Researcher: The target is the protealysin inhibitor emfourin from an unclassified Frankia, with this sequence: MRVELERSGGFAGLTLRAVLDTDQLPPDQARKTEAALNTIRWDDQPPSPKGADYYQYQLTVTDPTGRQRSTTLYEPQIPTTLRPLLHQLVARGQLSS

The starting antibody Fv, numbered sequentially along each chain, is: VH: DVQLQESGPGLVKPSQSLSLTCSVTGYSISIGYLENWIRQFPGNKLEWMGYILNERVIKYNPSLKNRVSITRDTSKNQFFLKLNSVTAEDTARYYCTRYEGYLVYWGQGTLVTVSA VL: DIVMTQSQKFMSTSVGDRVSITCKASQNVGNRLAWYQQKPGQSPKLLIYSASSRATGVPDRFTGSGSGTDFTLTINNMKSEDLADYFCQQLDSLPETFGAGTKLELK

Backbone model:
Amino acid sequence: MRVELERSGGFAGLTLRAVLDTDQLPPDQARKTEAALNTIRWDDQPPSPKGADYYQYQLTVTDPTGRQRSTTLYEPQIPTTLRPLLHQLVARGQLSS
Amino acid sequence: DVQLQESGPGLVKPSQSLSLTCSVTGYSISIGYLENWIRQFPGNKLEWMGYILNERVIKYNPSLKNRVSITRDTSKNQFFLKLNSVTAEDTARYYCTRYEGYLVYWGQGTLVTVSA
Amino acid sequence: DIVMTQSQKFMSTSVGDRVSITCKASQNVGNRLAWYQQKPGQSPKLLIYSASSRATGVPDRFTGSGSGTDFTLTINNMKSEDLADYFCQQLDSLPETFGAGTKLELK
């Protein structure tokens, strides 16, 4: 599956974009990533926290059939199980305009 | 409990390179926040020198891009400044800083004097 | 580069006063402006980000206002611990640039 991140907000106001294909991961890491993604309530978007005090993480997942799901998480809303994936994505990230 | 601490030589001769280390505790720099170098000249003028987010995202002040490099070692939780071909005009207090979302952390600064 | 101008280098004030420090950008920077306080021998401390948002732990007597090119830091009910240098910083365009600072002094 293809995972896309857009991280926005913050003091410098930068937008960071990253893409990861789980087929490129070691099998154990791919399984953990897919399990973490399954913990997201894709149809139940929590309300945004007050103000612009947090990074905003927009995740888009495309499965092998081409179906897409997306969600927006603010930093306090990120499940602990998802944090390793987000760090990996940010480490691959590049700035977008 | 995030802390940044600058270290390096306080005296550098003209035409040599200035090298500084920022040691970070309380947070892993591999998470991908912005790690900056900012210097303050005599007379209090502040100048942003550059930042590193990851090895693909490094930006420099254009006035310094030919002389400056910023790198990191995530295994030591450190990032580095190298400034080549220094002159007396590079005498300043050098700060490492971090932008963590909307939080901003500053080190104590280290004075670097460029003198023969 | 975007030039940040703090037209008053020094300001004389008294405890209890309302003090306004101005910062002008040479180009529109939207709301991507920060204010810092710096006391002698200390690193700068963030007071205001995004033109008007107070950083954590900053007293509510500090307020930021403005957008675009004209920005103001206001200190209501000035206290002796507020005697310091104040800098603005724009984060809209690289390189990030700072104003030259405004020093608050007692009358």
């Amino acid at each position: 599956m293809r995972v896309e991140l857009e991280r926005s907000g913050g003091f410098a106001g930068l937008t960071l974009r990253a893409v990861l294909d789980t087929d490129q991961l070691p099998p154990d890491q791919a399984r953990k990533t897919e399990a973490a993604l399954n913990t997201i309530r894709w149809d139940d978007q929590p309300p945004s926290p007050k103000g612009a005090d947090y990074y905003q993480y927009q995740l888009t997942v495309t499965d092998p059939t081409g179906r897409q799901r997306s969600t927006t998480l603010y930093e306090p809303q990120i499940p602990t199980t998802l944090r390793p994936l987000l760090h990996q994505l940010v480490a691959r990230g590049q700035l977008s305009s | 409990d995030v802390q940044l601490q600058e270290s390096g030589p306080g005296l550098v001769k003209p035409s040599q390179s200035l090298s500084l280390t920022c040691s970070v505790t309380g947070y892993s720099i591999s998470i991908g926040y912005l790690e900056n170098w900012i210097r303050q000249f005599p007379g209090n003028k502040l100048e942003w020198m550059g930042y590193i987010l990851n090895e693909r995202v490094i930006k420099y002040n254009p006035s310094l891009k030919n002389r400056v490099s910023i790198t990191r070692d995530t295994s030591k939780n450190q990032f580095f400044l190298k400034l080549n071909s220094v002159t007396a005009e590079d005498t300043a207090r050098y700060y490492c800083t971090r932008y963590e979302g909307y939080l901003v952390y500053w080190g104590q600064g280290t004075l670097v004097t460029v003198s023969a | 580069d975007i030039v940040m101008t703090q037209s008053q280098k020094f300001m004389s004030t008294s405890v209890g006063d309302r003090v306004s420090i101005t910062c002008k950008a040479s180009q529109n920077v939207g709301n991507r402006l920060a204010w810092y306080q710096q006391k002698p021998g200390q690193s700068p401390k963030l007071l205001i980000y995004s033109a008007s948002s107070r950083a954590t732990g900053v007293p509510d007597r500090f307020t930021g206002s403005g957008s675009g090119t004209d920005f103001t830091l206001t200190i209501n009910n000035m206290k002796s611990e507020d005697l310091a240098d104040y800098f603005c910083q724009q984060l809209d365009s690289l390189p990030e640039t700072f104003g030259a600072g405004t020093k608050l002094e007692l009358k």

Modeller: All structures and binding effects here are model predictions, and experiments might show something different.

Researcher: Does alanine in place of VH Gly32, together with histidine in place of VH Tyr99, weaken or strengthen predicted binding?

Modeller: It weakens it greatly, so both mutations are dropped. Gly32 in CDR-H1 makes a backbone hydrogen bond to the target's Arg7, and Tyr99 in CDR-H3 lies against its Phe11 and Ala12. The candidate cannot be placed reliably, so neither new contacts nor blame can be assigned.

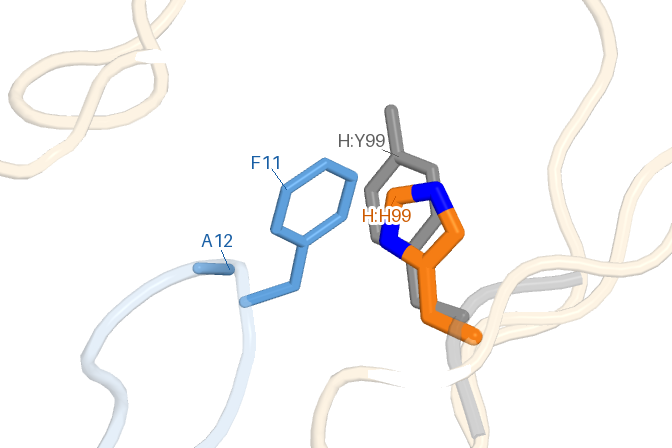
Histidine in place of VH Tyr99, with the old side chain gray, the new one orange, and the target's Phe11 and Ala12 blue. Here and below, any dashes link polar atoms that lie close in one sampled model; the text follows the consensus of the predictions, so the two can differ.

Researcher: True or false: asparagine in place of VH Gly32 strengthens predicted binding.

Modeller: False; it is essentially unchanged, and glycine stays. Asparagine keeps the backbone bond to the target's Arg7 and reaches its Val90 and Ala91. There seems to be room for a side chain, but little reward.

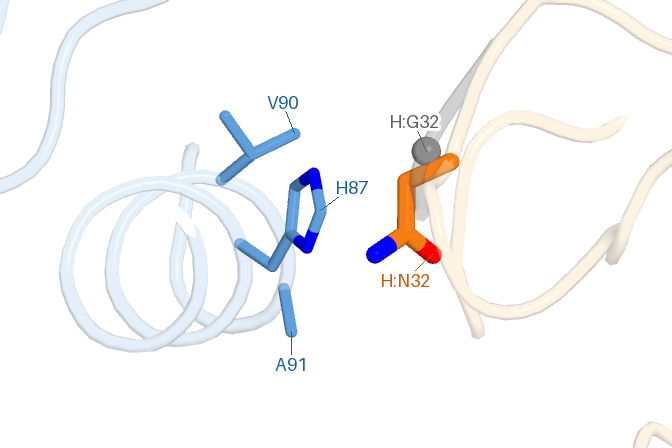
Asparagine in place of VH Gly32, with the target's His87, Val90 and Ala91.

Researcher: Imagine leucine in place of VH Ile31 and asparagine in place of VH Leu103. How would affinity compare?

Modeller: Predicted affinity is higher, and this becomes the working design. Leucine, like isoleucine, rests against His87 on a target helix, while CDR-H3 position 103 has no lasting contact either way. VL Tyr49 gains contact with the target's Asp53, but that also happens in the previous candidate without benefit. The contacts don't show which mutation helps.

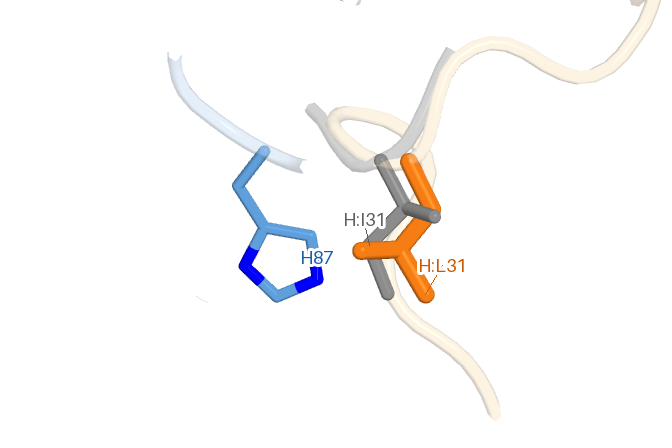
Leucine in place of VH Ile31, with the target's His87.

Researcher: Does isoleucine in place of VH Val57 weaken or strengthen binding?

Modeller: It weakens predicted binding, so valine stays. Both meet the target's Gln94 and Leu95 from CDR-H2, but other contacts disappear: VH Leu34 with the target's Leu14, VH Asn54 with its Gly93, and VH Arg56 with its Arg92. The extra carbon may nudge the loop out of position.

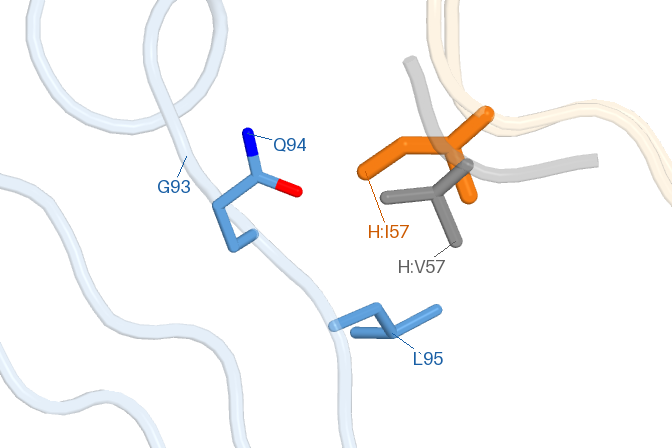
Isoleucine in place of VH Val57, with the target's Gly93, Gln94 and Leu95.

Researcher: True or false: glutamine in place of VL Leu91 strengthens binding.

Modeller: False; predicted binding is far weaker, and leucine stays. From CDR-L3, it covers the target's Phe11 and Ala12. Glutamine yields no dependable bound structure, plausibly because a polar amide suits this hydrophobic patch poorly.

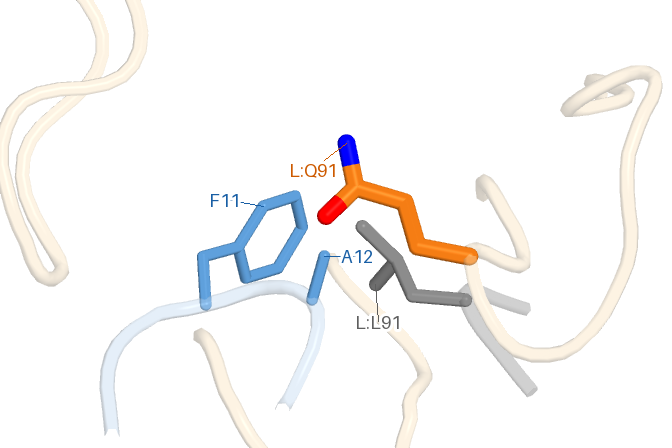
Glutamine in place of VL Leu91, with the target's Phe11 and Ala12.

Researcher: Suppose we put serine in place of VH Glu100 and proline in place of VL Ala34. How would affinity compare?

Modeller: Predicted affinity is lower, and neither is kept. Glu100 in CDR-H3 only grazes the target's Tyr55, whereas serine makes a backbone bond to its Phe11. Proline, like alanine, touches that same ring from CDR-L1. However, VH Leu34 and Tyr51 lose the target's Leu14, and VH Arg56 loses contact with its Arg92. Either mutation could be responsible.

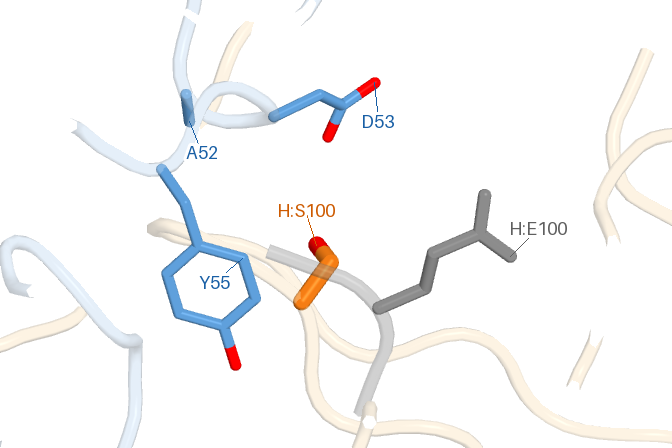
Serine in place of VH Glu100, with the target's Ala52, Asp53 and Tyr55.

Researcher: Is binding weaker or stronger with glycine in place of VH Tyr102?

Modeller: Much weaker in the prediction, so tyrosine stays. This CDR-H3 side chain spans two target loops, touching Gly9, Gly10, Asp53 and Tyr54 and hydrogen-bonding to Gly10's backbone. Glycine offers only a backbone bond to Asp53. New backbone bonds elsewhere apparently cannot replace the ring.

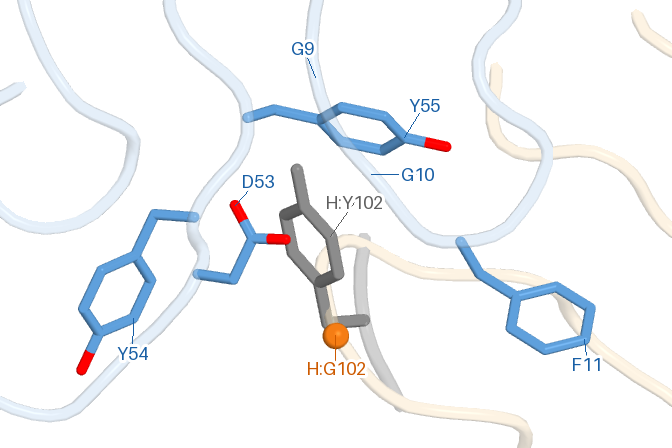
Glycine in place of VH Tyr102, with the target's Gly9 to Phe11 and Asp53 to Tyr55.

Researcher: True or false: proline in place of VH Ser30 strengthens binding.

Modeller: True, predicted binding improves, and proline joins the working design. Serine has no persistent contact, while proline's backbone accepts a hydrogen bond from the target's His87. VH Leu31 also reaches the target's Leu86 and VH Asn54 bonds to its Ala91, though VH Val57 loses its Gln94 contact. Proline's rigidity may hold CDR-H1 in a shape that suits the helix.

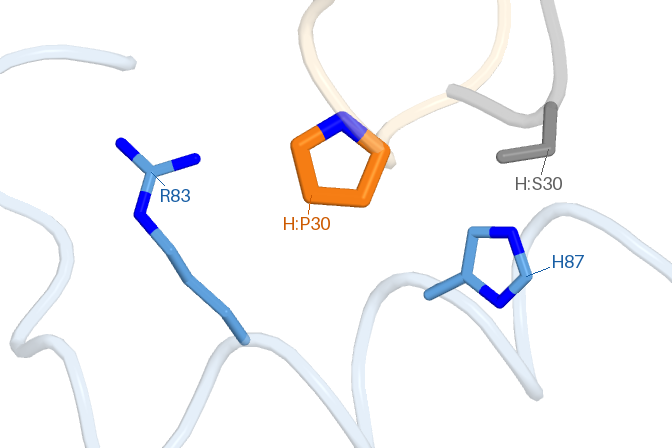
Proline in place of VH Ser30, with the old binder laid onto the new pose and the target's Arg83 and His87 shown.

Researcher: Picture the working design with leucine in place of VH Lys59. How would affinity compare?

Modeller: Predicted affinity is comparable, and lysine stays. It makes no regular contact from CDR-H2, and leucine merely brushes the target's Leu95, probably too lightly to matter. Meanwhile, VH Asn54 loses its bond to the target's Ala91, and VL Leu91 its contact with Ala12.

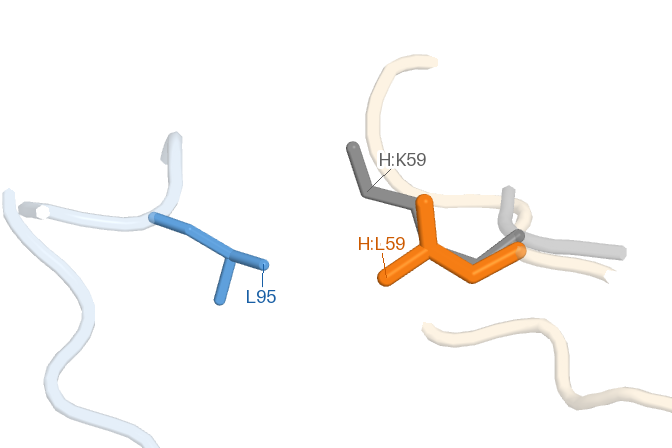
Leucine in place of VH Lys59, with the target's Leu95.

Researcher: Does phenylalanine in place of VH Leu53 weaken or strengthen binding?

Modeller: It strengthens predicted binding and is carried forward. Leucine reaches only the target's Leu16, while the ring also meets its Val90 and Leu95, apparently filling a hydrophobic patch more completely from CDR-H2. VH Val57 regains the target's Gln94, although VH Asn54 gives up its bond to Ala91.

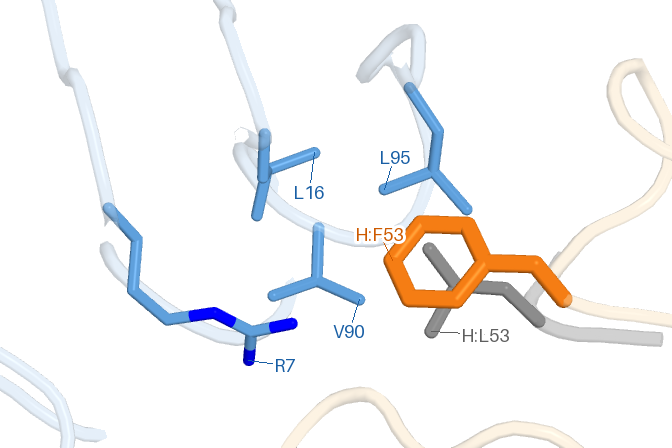
Phenylalanine in place of VH Leu53, with the target's Arg7, Leu16, Val90 and Leu95.

Researcher: True or false: leucine in place of VH Tyr33 strengthens binding.

Modeller: False; the prediction holds level, and tyrosine stays. In the starting design, this CDR-H1 residue touches the target's Tyr55 and bonds to its Glu75. In the working design it has no stable contact, nor does leucine, so there is probably little to lose.

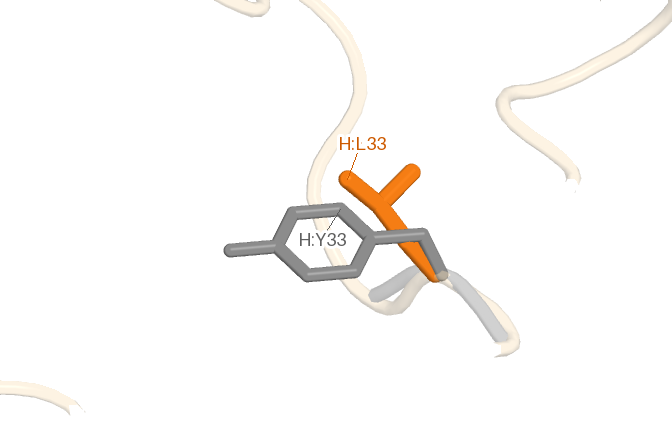
Leucine in place of VH Tyr33, with no target residue close enough to draw.

Researcher: Imagine isoleucine in place of VL Ser53. How would affinity compare?

Modeller: Predicted affinity is roughly unchanged, and serine stays. Both only skim the target's Asp53 from CDR-L2, and VL Tyr49 loses its packing against that residue. A carboxylate offers a hydrophobic side chain little to gain.

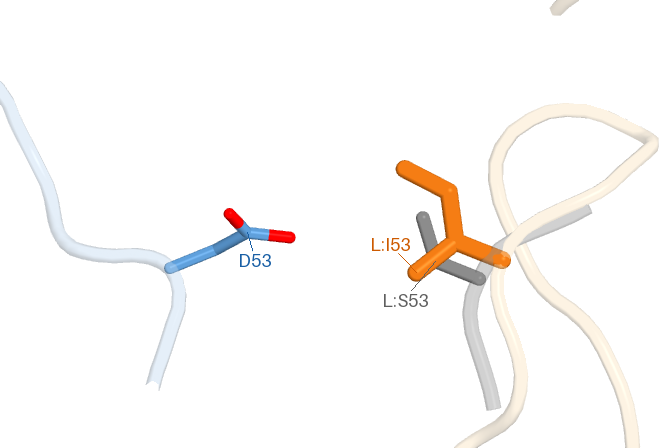
Isoleucine in place of VL Ser53, with the target's Asp53.

Researcher: Does glycine in place of VL Asp92 weaken or strengthen binding?

Modeller: Neither; predicted binding is steady, and aspartate stays. Its faint contact with the target's Ser97 vanishes, while VL Arg32 settles against the target's Gly13. This CDR-L3 side chain seems peripheral.

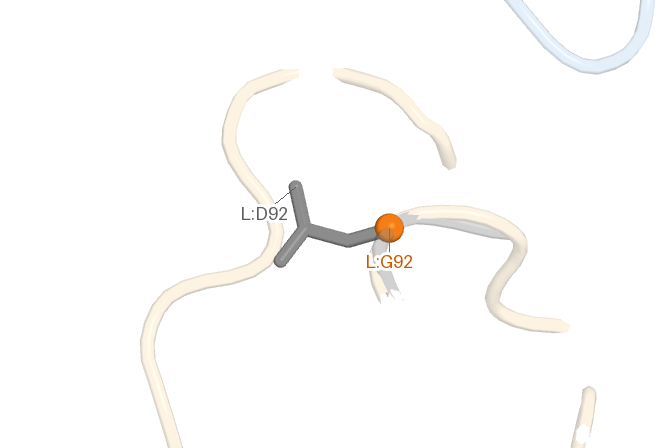
Glycine in place of VL Asp92, with no target residue close enough to draw.

Researcher: True or false: aspartate in place of VH Gly32 strengthens binding.

Modeller: False; predicted binding is about the same, so glycine remains. Its backbone bond to the target's Arg7 gives way to a salt bridge, and aspartate also touches the target's Tyr55, Tyr57 and Val90, hydrogen-bonding to Tyr57. But VH Pro30 loses Tyr55 and VH Leu31 loses its bond to Arg7. Those losses, and the cost of removing water from a polar group, may cancel the gains.

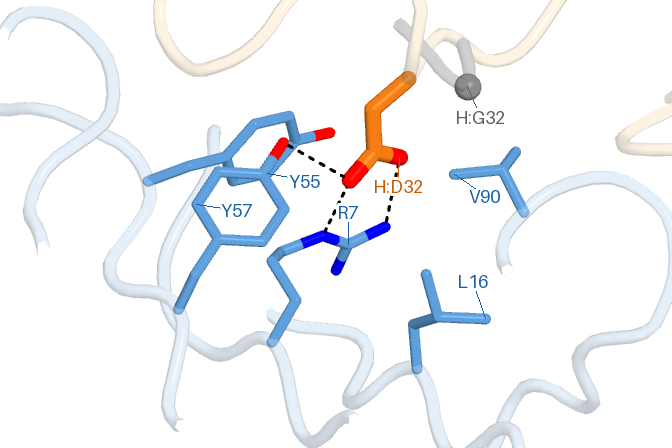
Aspartate in place of VH Gly32, with the target's Arg7, Leu16, Tyr55, Tyr57 and Val90.

Researcher: Suppose the only difference is lysine in place of VL Arg32. How would affinity compare?

Modeller: It is predicted to be similar, and arginine stays. From CDR-L1, arginine lightly touches the target's Ala12 and Gly13. Lysine bonds to Gly13's backbone, but competition from water may make that worth little.

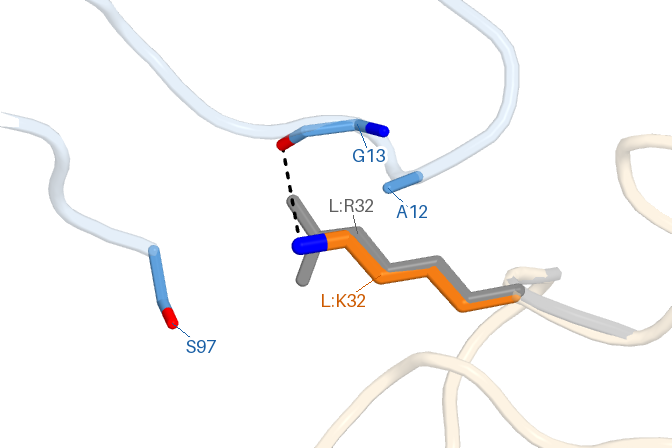
Lysine in place of VL Arg32, with the target's Ala12, Gly13 and Ser97.

Researcher: Does methionine in place of VL Arg32 weaken or strengthen binding?

Modeller: Neither, by the prediction, so arginine again stays. Methionine turns arginine's glancing contacts into packing against the target's Ala12. With charged and uncharged side chains faring alike, the charge looks dispensable.

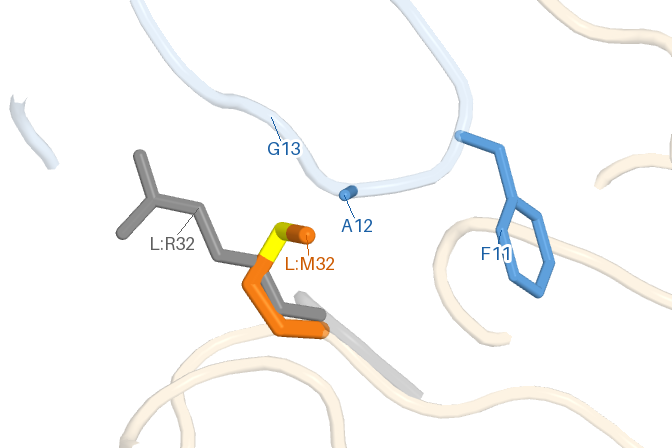
Methionine in place of VL Arg32, with the target's Phe11, Ala12 and Gly13.

Researcher: True or false: leucine in place of VH Gly101 strengthens binding.

Modeller: False; predicted binding gets weaker, and glycine stays. Leucine keeps this CDR-H3 position's backbone bonds to the target's Phe11 and Tyr55, and adds contact with its Tyr54 and Tyr55. However, VH Tyr102 trades Tyr54 for Phe11, VL Tyr49 loses packing with the target's Asp53, and VH Leu31 loses its Arg83 contact. The added bulk seems to displace useful neighbours.

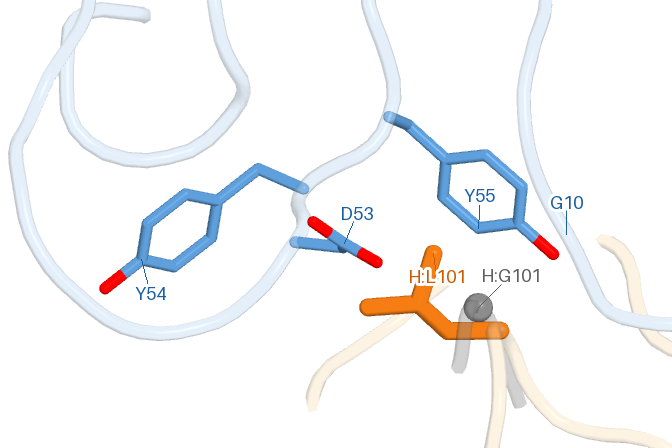
Leucine in place of VH Gly101, with the target's Gly10, Asp53, Tyr54 and Tyr55.

Researcher: Imagine leucine in place of VH Tyr102. How would affinity compare?

Modeller: Predicted affinity is lower, so tyrosine stays. Leucine still touches the target's Gly10 and Asp53, but loses Gly9, Tyr54 and the hydrogen bond to Gly10. VH Arg56 also loses its bond to the target's Arg92. Together with glycine's large drop, this suggests the site needs tyrosine's reach, and perhaps its hydroxyl.

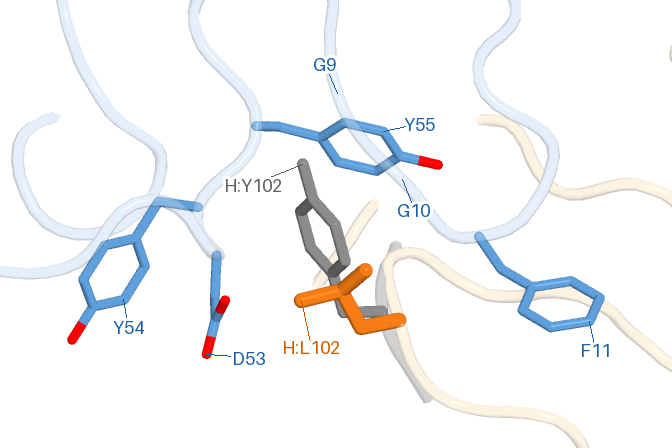
Leucine in place of VH Tyr102, with the target's Gly9 to Phe11 and Asp53 to Tyr55.

Researcher: Which design is best overall?

Modeller: The one carrying VH Pro30, Leu31, Phe53 and Asn103. It has a confidently modelled interface and is predicted to bind far better than the start: VH: DVQLQESGPGLVKPSQSLSLTCSVTGYSIPLGYLENWIRQFPGNKLEWMGYIFNERVIKYNPSLKNRVSITRDTSKNQFFLKLNSVTAEDTARYYCTRYEGYNVYWGQGTLVTVSA VL: DIVMTQSQKFMSTSVGDRVSITCKASQNVGNRLAWYQQKPGQSPKLLIYSASSRATGVPDRFTGSGSGTDFTLTINNMKSEDLADYFCQQLDSLPETFGAGTKLELK

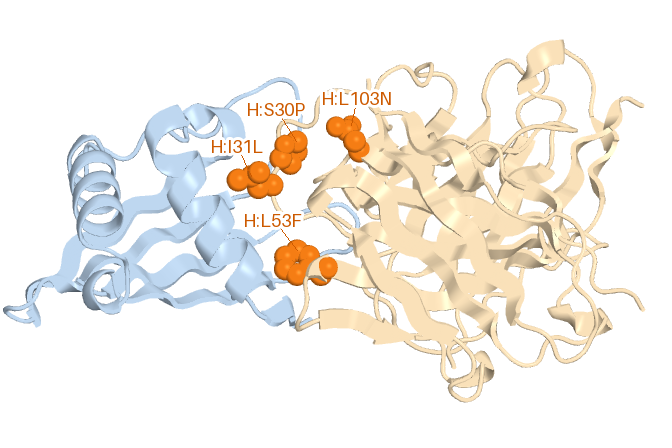
The final complex, with the target pale blue, the binder pale orange and side chains that differ from the start as orange spheres.

Researcher: What does this target want from a binder?

Modeller: The predictions favor enclosing its Phe11 with nonpolar and aromatic side chains: VH Tyr99 and Val104, and VL Ala34, Leu46, Tyr49 and Leu91. Beside these, they favor glycine at VH 101 for close backbone bonding, and tyrosine at VH 102 to span two target loops.

They also favor phenylalanine at VH 53 against the target's Leu16, Val90 and Leu95, with a compact valine at VH 57 and with VH Asn54 and Arg56 bonding to the target's backbone. Proline at VH 30 suits CDR-H1, where VH Leu31 lies along the target's helix and shares backbone bonding to its Arg7 with VH Gly32.

They argue against a polar amide at VL 91, shrinking VH Tyr102, or adding bulk at VH 57 or 101. Peripheral mutations bring little, and new contacts, even a salt bridge, may give no predicted gain when they cost existing ones.